Side-chain swaps in a minibinder against an endonuclease

The target is an endonuclease with this sequence: MTRINLLDPSLLTDQHLIAEYRELPRVFTLALKAYGKPIKIPANYVLGTGHVKFFYNKLKFLEQRQNVLIQECKNRGFNVSFEKTDFIFPKSWYNDYIPSETDIMLSKSRLDEKIAQKPDWYKYYGKKLESK

The starting binder is: SRAAIERLARIVERALDAAEQPGQDLGRLLVILDDASPALFELDQDDESGLPEALAERWMDQLDEAYWEVFRKSNQ

Here is the predicted structure of the unmutated complex.
């Protein structure tokens, strides 16, 4: 399932960073395709069904996050050729979003759950994660 | 829906197998894997698809892991 994480990209594992970097632009494409159609945008951040739709009217947040994801990929020496997109965002959906403490903890809990399933596979700057 | 999952599974398996072969164009394999995502991504977001949420998540995870393995090799 596509995930927009709420932790700072500098805190993501290498694998989560690359996955989000690759997946985030798809949210822009879906949002622009849906704009002007009758669509129910969820009120709350969720991990399952509705996760992507929640961000459809928070495109300023996503644009800012994409820039930070790209910079963090470069910091880690990942060969990423994608720069800022040329999307034209509808003004009514170009909004910021300030995650609540609950939203951040939900996002972090999911990341921690995934890491716990494969603790030796995840890396940070190419190195195994520290225990604890 | 099931047919889309089976196509995705074959794409992932073939890309991982190809990445093990010497002389493979890893950049092309990344494009193939990236192009496989939209079909699953749309099914995952379609309430009417009938795709169980846990199954969609499992295949997104597998696609992400396959992409990372090819990306890691290409980023040498």

All structures and binding changes described here are a computational model's predictions, not experimental observations.

1. Predicted affinity for the target with aspartate in place of the binder's Glu53: essentially unchanged. On helix 3, glutamate rests against the target's Gly48 and hydrogen-bonds to the backbone of Thr49. The shorter acid still bonds to Thr49, which may be enough. The starting design remains the template, the best design so far and the basis of the next mutant.

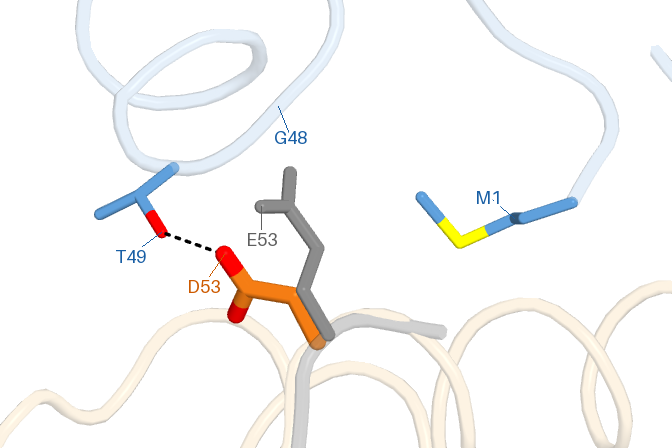
Aspartate in place of Glu53 near the target's Met1, Gly48 and Thr49, with the old side chain gray, the new one orange and target residues blue. These views use one predicted model apiece and draw its polar contacts as dashes; the text counts only contacts that most of the models share.

2. With glutamate in place of Arg72, predicted binding improves. This helix 3 arginine has no steady partner, whereas glutamate forms a salt bridge with the target's Lys123. Replacing a positive charge with a negative one near that lysine plausibly explains the gain. This mutant becomes the template.

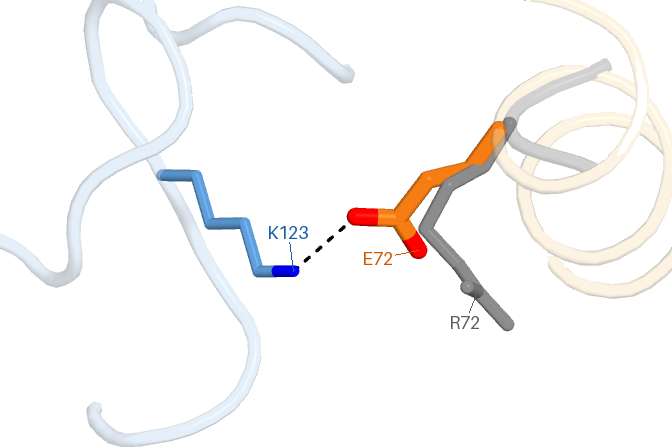
Glutamate in place of Arg72, beside the target's Lys123.

3. For the mutant with tryptophan in place of Asp34 and serine in place of Tyr67, binding is predicted to deteriorate sharply. On helix 2, Asp34 bridges to the target's Arg22 and Arg26, while tryptophan merely leans on Arg22. On helix 3, serine touches the target's Ala19 instead of covering Ile18 and Arg22 as tyrosine does. The binder also shifts, and its Asp64 loses a salt bridge to Arg22. Either swap could be responsible, and neither is kept.

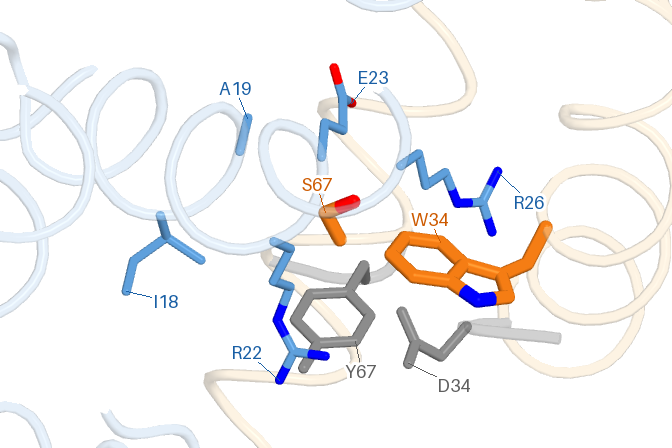
Tryptophan in place of Asp34 and serine in place of Tyr67, around the target's Ile18, Ala19, Arg22 and Arg26.

4. Computed affinity with glutamine in place of Leu33 and leucine in place of Phe71: reduced. Glutamine on helix 2 turns a glancing contact with the target's Arg22 into a hydrogen bond, but the binder's Asp34 loses its bridge to that arginine. Leucine on helix 3 keeps phenylalanine's contact with the target's Ile18 but not with Phe78. Either loss might outweigh the new bond, and the template stands.

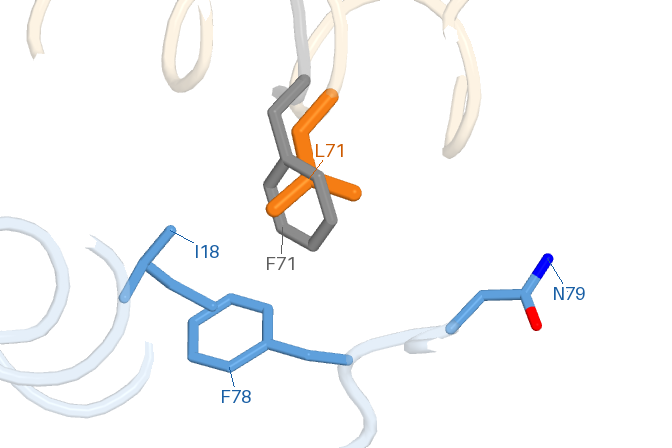
Leucine in place of Phe71, near the target's Ile18, Phe78 and Asn79.

5. With aspartate in place of Glu65, modelled binding holds steady. Both acids on helix 3 pair with the target's Lys118 and lie against Trp121, so glutamate's extra packing along the lysine seems dispensable. A tie leaves the template as it is.

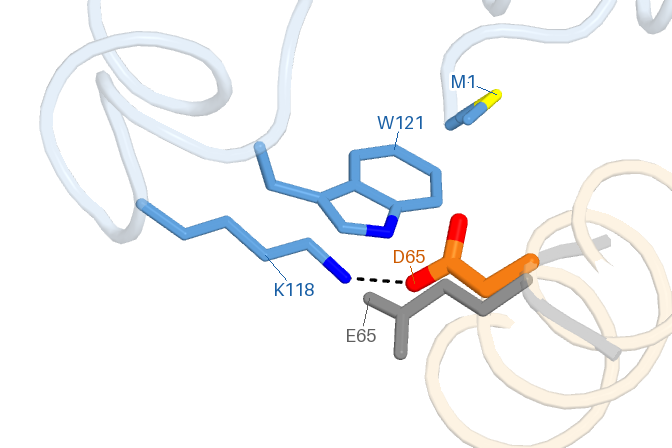
Aspartate in place of Glu65, with the target's Lys118 and Trp121.

6. For the mutant with proline in place of Glu42, binding is expected to weaken. The salt bridge to the target's Lys33 disappears, as does one between the binder's Asp47 and the target's Lys53. Proline also lacks the backbone hydrogen that a helix uses for bonding, so strain in helix 2 may contribute. Glu42 stays.

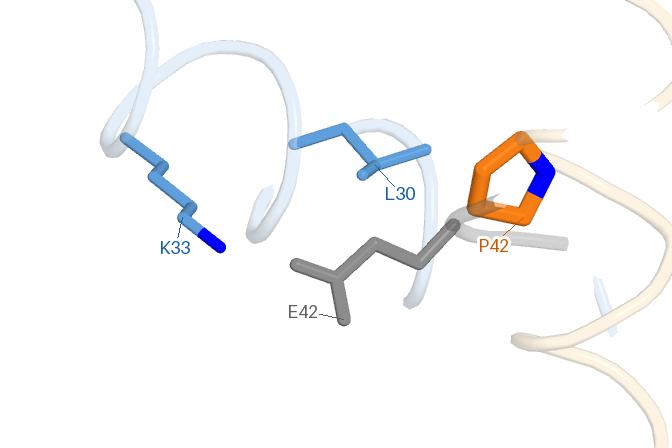
Proline in place of Glu42, near the target's Leu30 and Lys33.

7. Predicted affinity after putting valine in place of Asp34: greatly reduced. Valine only grazes the target's Arg22 and Arg26, giving up both salt bridges, and the binder's Asp47 and Glu69 lose contacts too. Tested alone, this swap suggests that the two neighbouring arginines need a negative partner, which a hydrocarbon side chain cannot supply. Asp34 is retained.

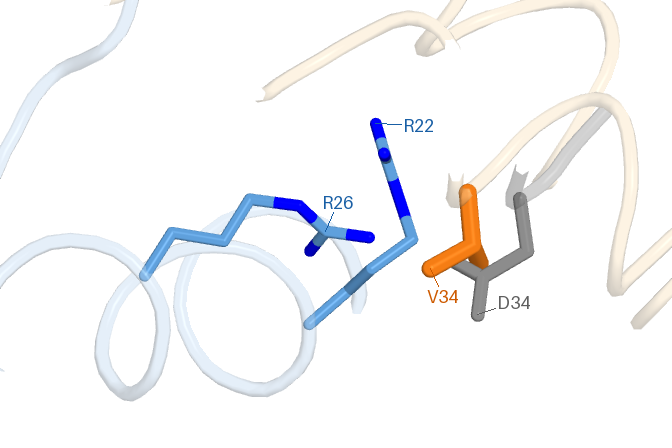
Valine in place of Asp34, beside the target's Arg22 and Arg26.

8. With proline in place of Glu57, computed binding weakens severely. Glutamate reaches the target's Arg3, Arg110 and Lys114, while proline has no lasting contact. Proline can also distort helix 3, so this result alone does not show that those salt bridges are needed. The swap is dropped.

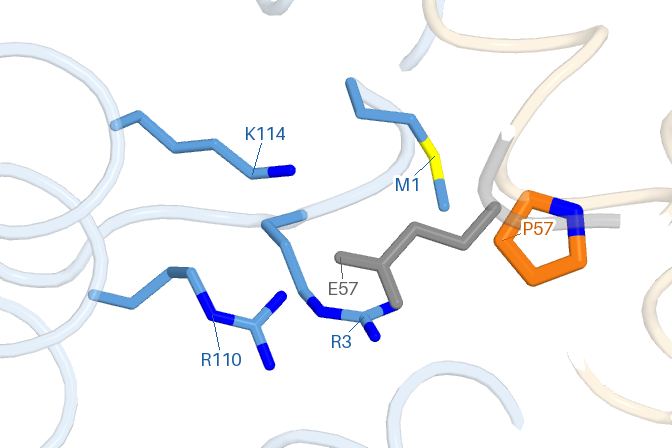
Proline in place of Glu57, with the target's Arg3, Arg110 and Lys114.

9. For the mutant with asparagine in place of Trp68, predicted binding deteriorates greatly. The large ring on helix 3 nestles among the target's Asp14, Gln15, Ile18, Phe78 and Trp121. Asparagine adds a hydrogen bond to the Gln15 backbone but loses Asp14 and Phe78. One polar bond apparently cannot replace so much buried surface, and Trp68 stays.

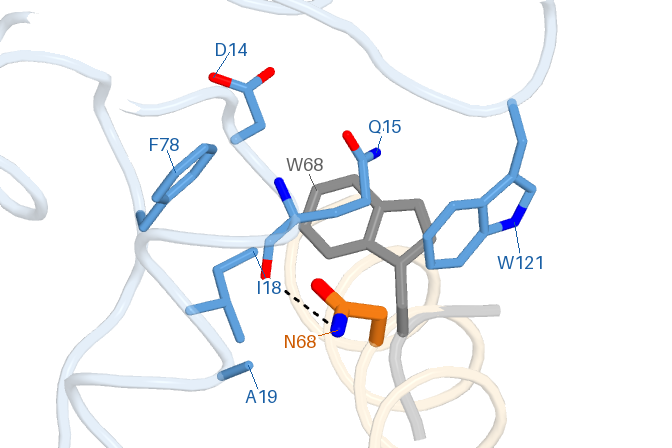
Asparagine in place of Trp68, among the target's Asp14, Gln15, Ile18, Phe78 and Trp121.

10. Modelled affinity with tryptophan in place of Asp47 and isoleucine in place of Asp61: much reduced. The loop residue Asp47 gives up its salt bridge to the target's Lys53, and Asp61 on helix 3 gives up its own to Lys114. Hydrophobic side chains probably suit these charged partners poorly, though the cost cannot be divided between the swaps. Both are discarded.

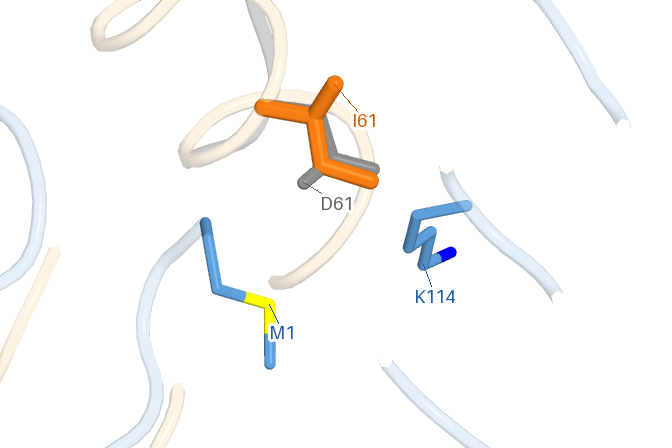
Isoleucine in place of Asp61, near the target's Met1 and Lys114.

11. With methionine in place of Phe71 and threonine in place of Asn75, predicted binding stays about level. Near the end of helix 3, methionine keeps the target's Ile18 but loses Phe78, and threonine lets go of Phe78 and Asn79. The contacts do not explain why these losses cost so little. The template is unchanged.

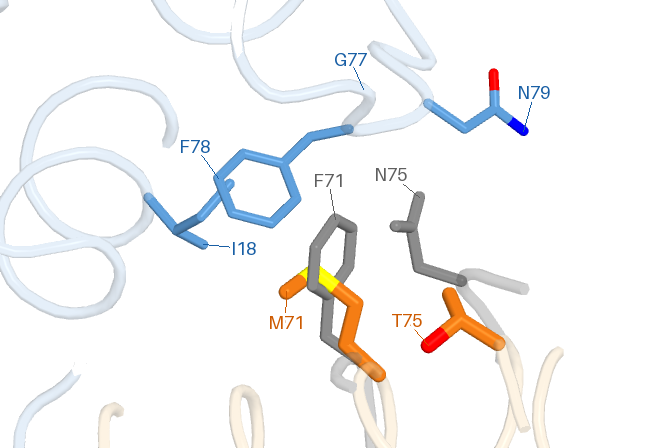
Methionine in place of Phe71 and threonine in place of Asn75, near the target's Ile18, Phe78 and Asn79.

12. For the mutant with valine in place of Asp47, binding is predicted to decline. Valine brushes the target's Thr49 and cannot pair with Lys53. A new salt bridge from the binder's Asp44 to the target's Arg3 apparently fails to compensate, suggesting that the loop acid matters in its own right. Asp47 stays.

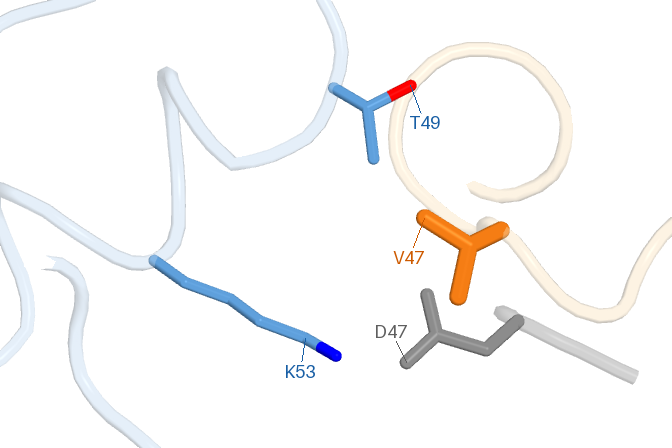
Valine in place of Asp47, with the target's Thr49 and Lys53.

13. Computed affinity with threonine in place of Pro38 and asparagine in place of Gln45: greatly improved. Where proline only rests against the target's Arg26, threonine hydrogen-bonds to it, and removing proline may also relax helix 2. Further along that helix, asparagine keeps glutamine's contact with the target's Val52 and adds Leu30. An unfavorable approach between the binder's Asp64 and the target's Glu23 also disappears. Neither swap can take sole credit, and both enter the template.

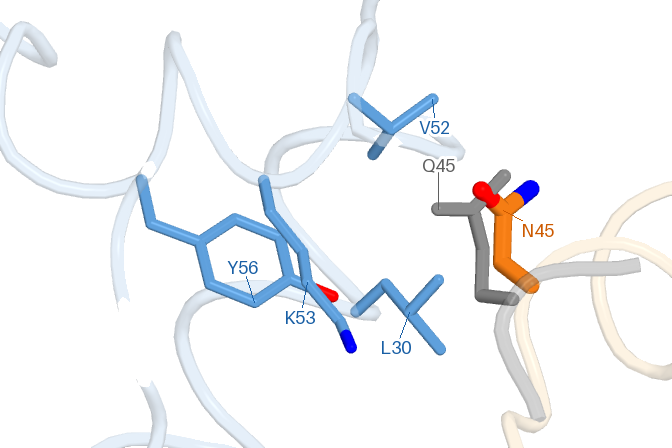
Asparagine in place of Gln45, near the target's Leu30, Val52, Lys53 and Tyr56.

14. With aspartate in place of Thr38 and valine in place of Glu69, modelled binding holds steady. The hydrogen bond to the target's Arg26 becomes a salt bridge, while valine on helix 3 lies against the target's Trp121 instead of bonding to it. Each position keeps its partner, so these may be even trades, or their effects may cancel. Neither is adopted.

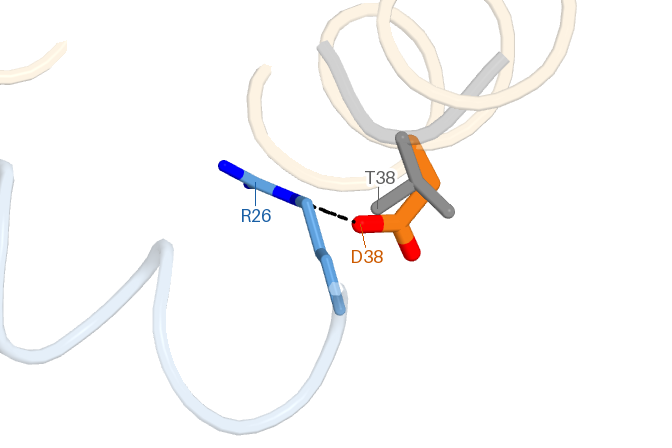
Aspartate in place of Thr38, beside the target's Arg26.

15. For the mutant with glutamine in place of Glu57, binding is expected to persist largely unchanged. Glutamine loses the salt bridges to the target's Arg110 and Lys114 and the packing against Met1, but it suits a helix. The earlier proline penalty here therefore probably reflects backbone disruption more than lost charge. The template keeps Glu57.

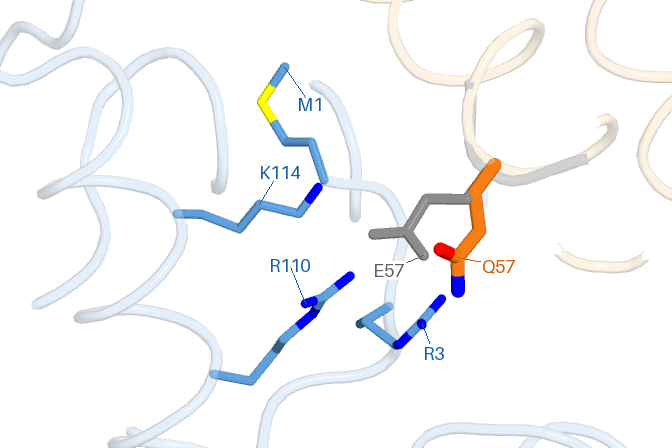
Glutamine in place of Glu57, with the target's Met1, Arg3, Arg110 and Lys114.

16. Predicted affinity with tryptophan in place of Ser37 and arginine in place of Tyr67: reduced. Serine on helix 2 hardly reaches the target, whereas tryptophan contacts its Thr2, Glu23 and Arg26. Arginine pairs with that same Glu23, but surrenders tyrosine's packing and brings positive charge close to the target's Arg22, which loses its bridge to the binder's Asp64. The disturbance around Arg22 may outweigh the added contacts. Both swaps are dropped.

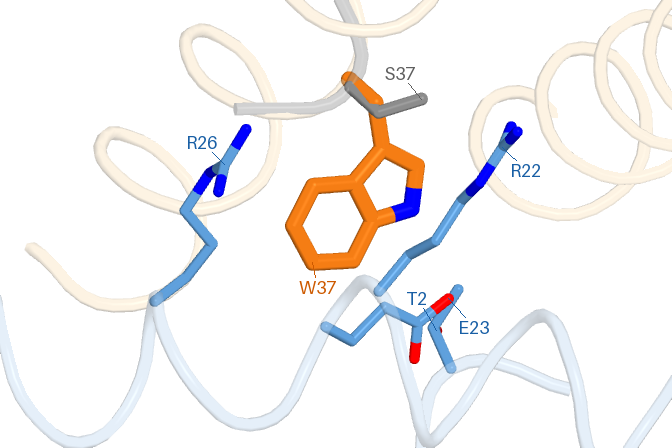
Tryptophan in place of Ser37, among the target's Thr2, Arg22, Glu23 and Arg26.

17. With methionine in place of Phe41 and glutamine in place of Asn45, computed binding barely moves. Methionine on helix 2 covers the same target patch as phenylalanine: Glu23, Arg26, Val27, Leu30 and Val52. The restored glutamine keeps the target's Leu30 and Val52 and adds a backbone hydrogen bond with Lys53. This hints that Asn45 is not essential to the earlier gain, although the second swap clouds the comparison. The template stands.

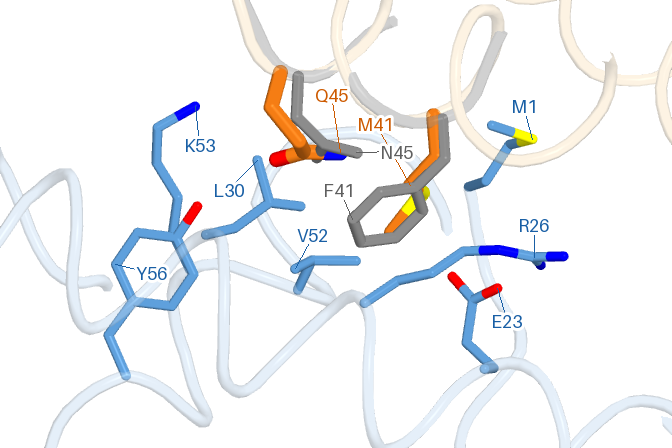
Methionine in place of Phe41 and glutamine in place of Asn45, near the target's Arg26, Leu30, Val52 and Lys53.

18. For the mutant with glutamine in place of Asn75, predicted binding remains about the same. The longer amide loses a hydrogen bond to the backbone of the target's Gly77, yet still touches Phe78 and bonds to the Asn79 backbone. Together with the threonine result, this suggests a tolerant helix end. Asn75 stays.

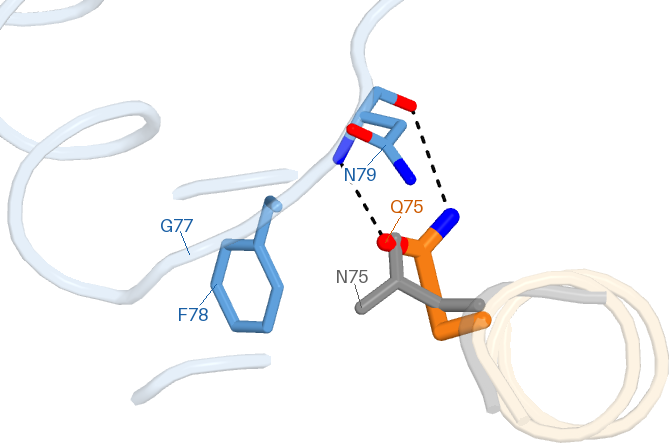
Glutamine in place of Asn75, beside the target's Gly77, Phe78 and Asn79.

19. Modelled affinity with lysine in place of Glu69 and aspartate in place of Glu72: about unchanged. The hydrogen bond to the target's Trp121 and the salt bridge to its Lys123 both vanish. The earlier gain at position 72 may thus owe more to exchanging arginine for an acid than to one particular bridge. Neither swap is carried forward.

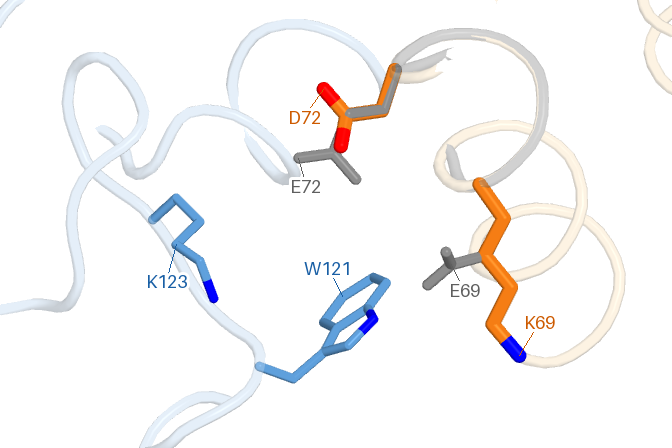
Lysine in place of Glu69 and aspartate in place of Glu72, near the target's Trp121 and Lys123.

The best design overall is mutant 13, with threonine in place of Pro38, asparagine in place of Gln45 and glutamate in place of Arg72. Its interface is modelled with confidence, and it is predicted to bind far better than the starting design.

Its sequence is: SRAAIERLARIVERALDAAEQPGQDLGRLLVILDDASTALFELDNDDESGLPEALAERWMDQLDEAYWEVFEKSNQ

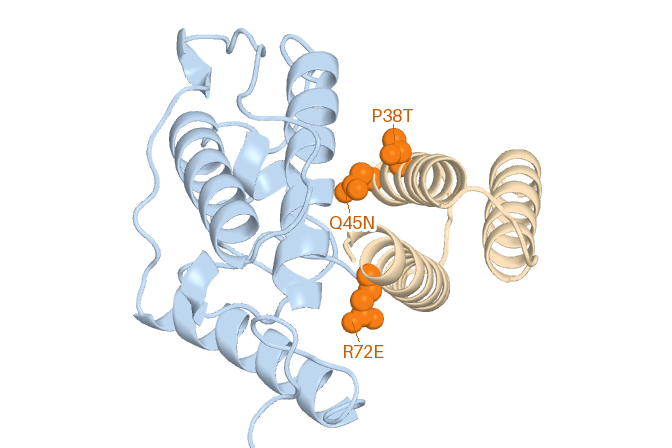
The final complex, with the target pale blue, the binder pale orange and the side chains that differ from the start as orange spheres.

The predictions favor a binder that meets this target's positive charges with acids and its hydrophobic patches with large side chains. The clearest needs are aspartate at binder position 34, facing the target's Arg22 and Arg26, and tryptophan at 68, against the target's Ile18, Phe78 and Trp121. An acid at 47 for the target's Lys53 also helps. Acids at 42 and 61 and tyrosine at 67 look worth keeping, though that evidence comes from proline or paired swaps.

The predictions also favor a small polar residue at 38, tested only alongside other swaps, and an acid over arginine at 72. Position 41 appears to accept phenylalanine or methionine, and 45 either amide, while 53, 57, 65, 69 and 75 allow some variation. They argue against proline within the contacting helices, hydrophobic replacements for the key acids, a small polar residue at 68, and new contacts that cost the target's Arg22 its acidic partners.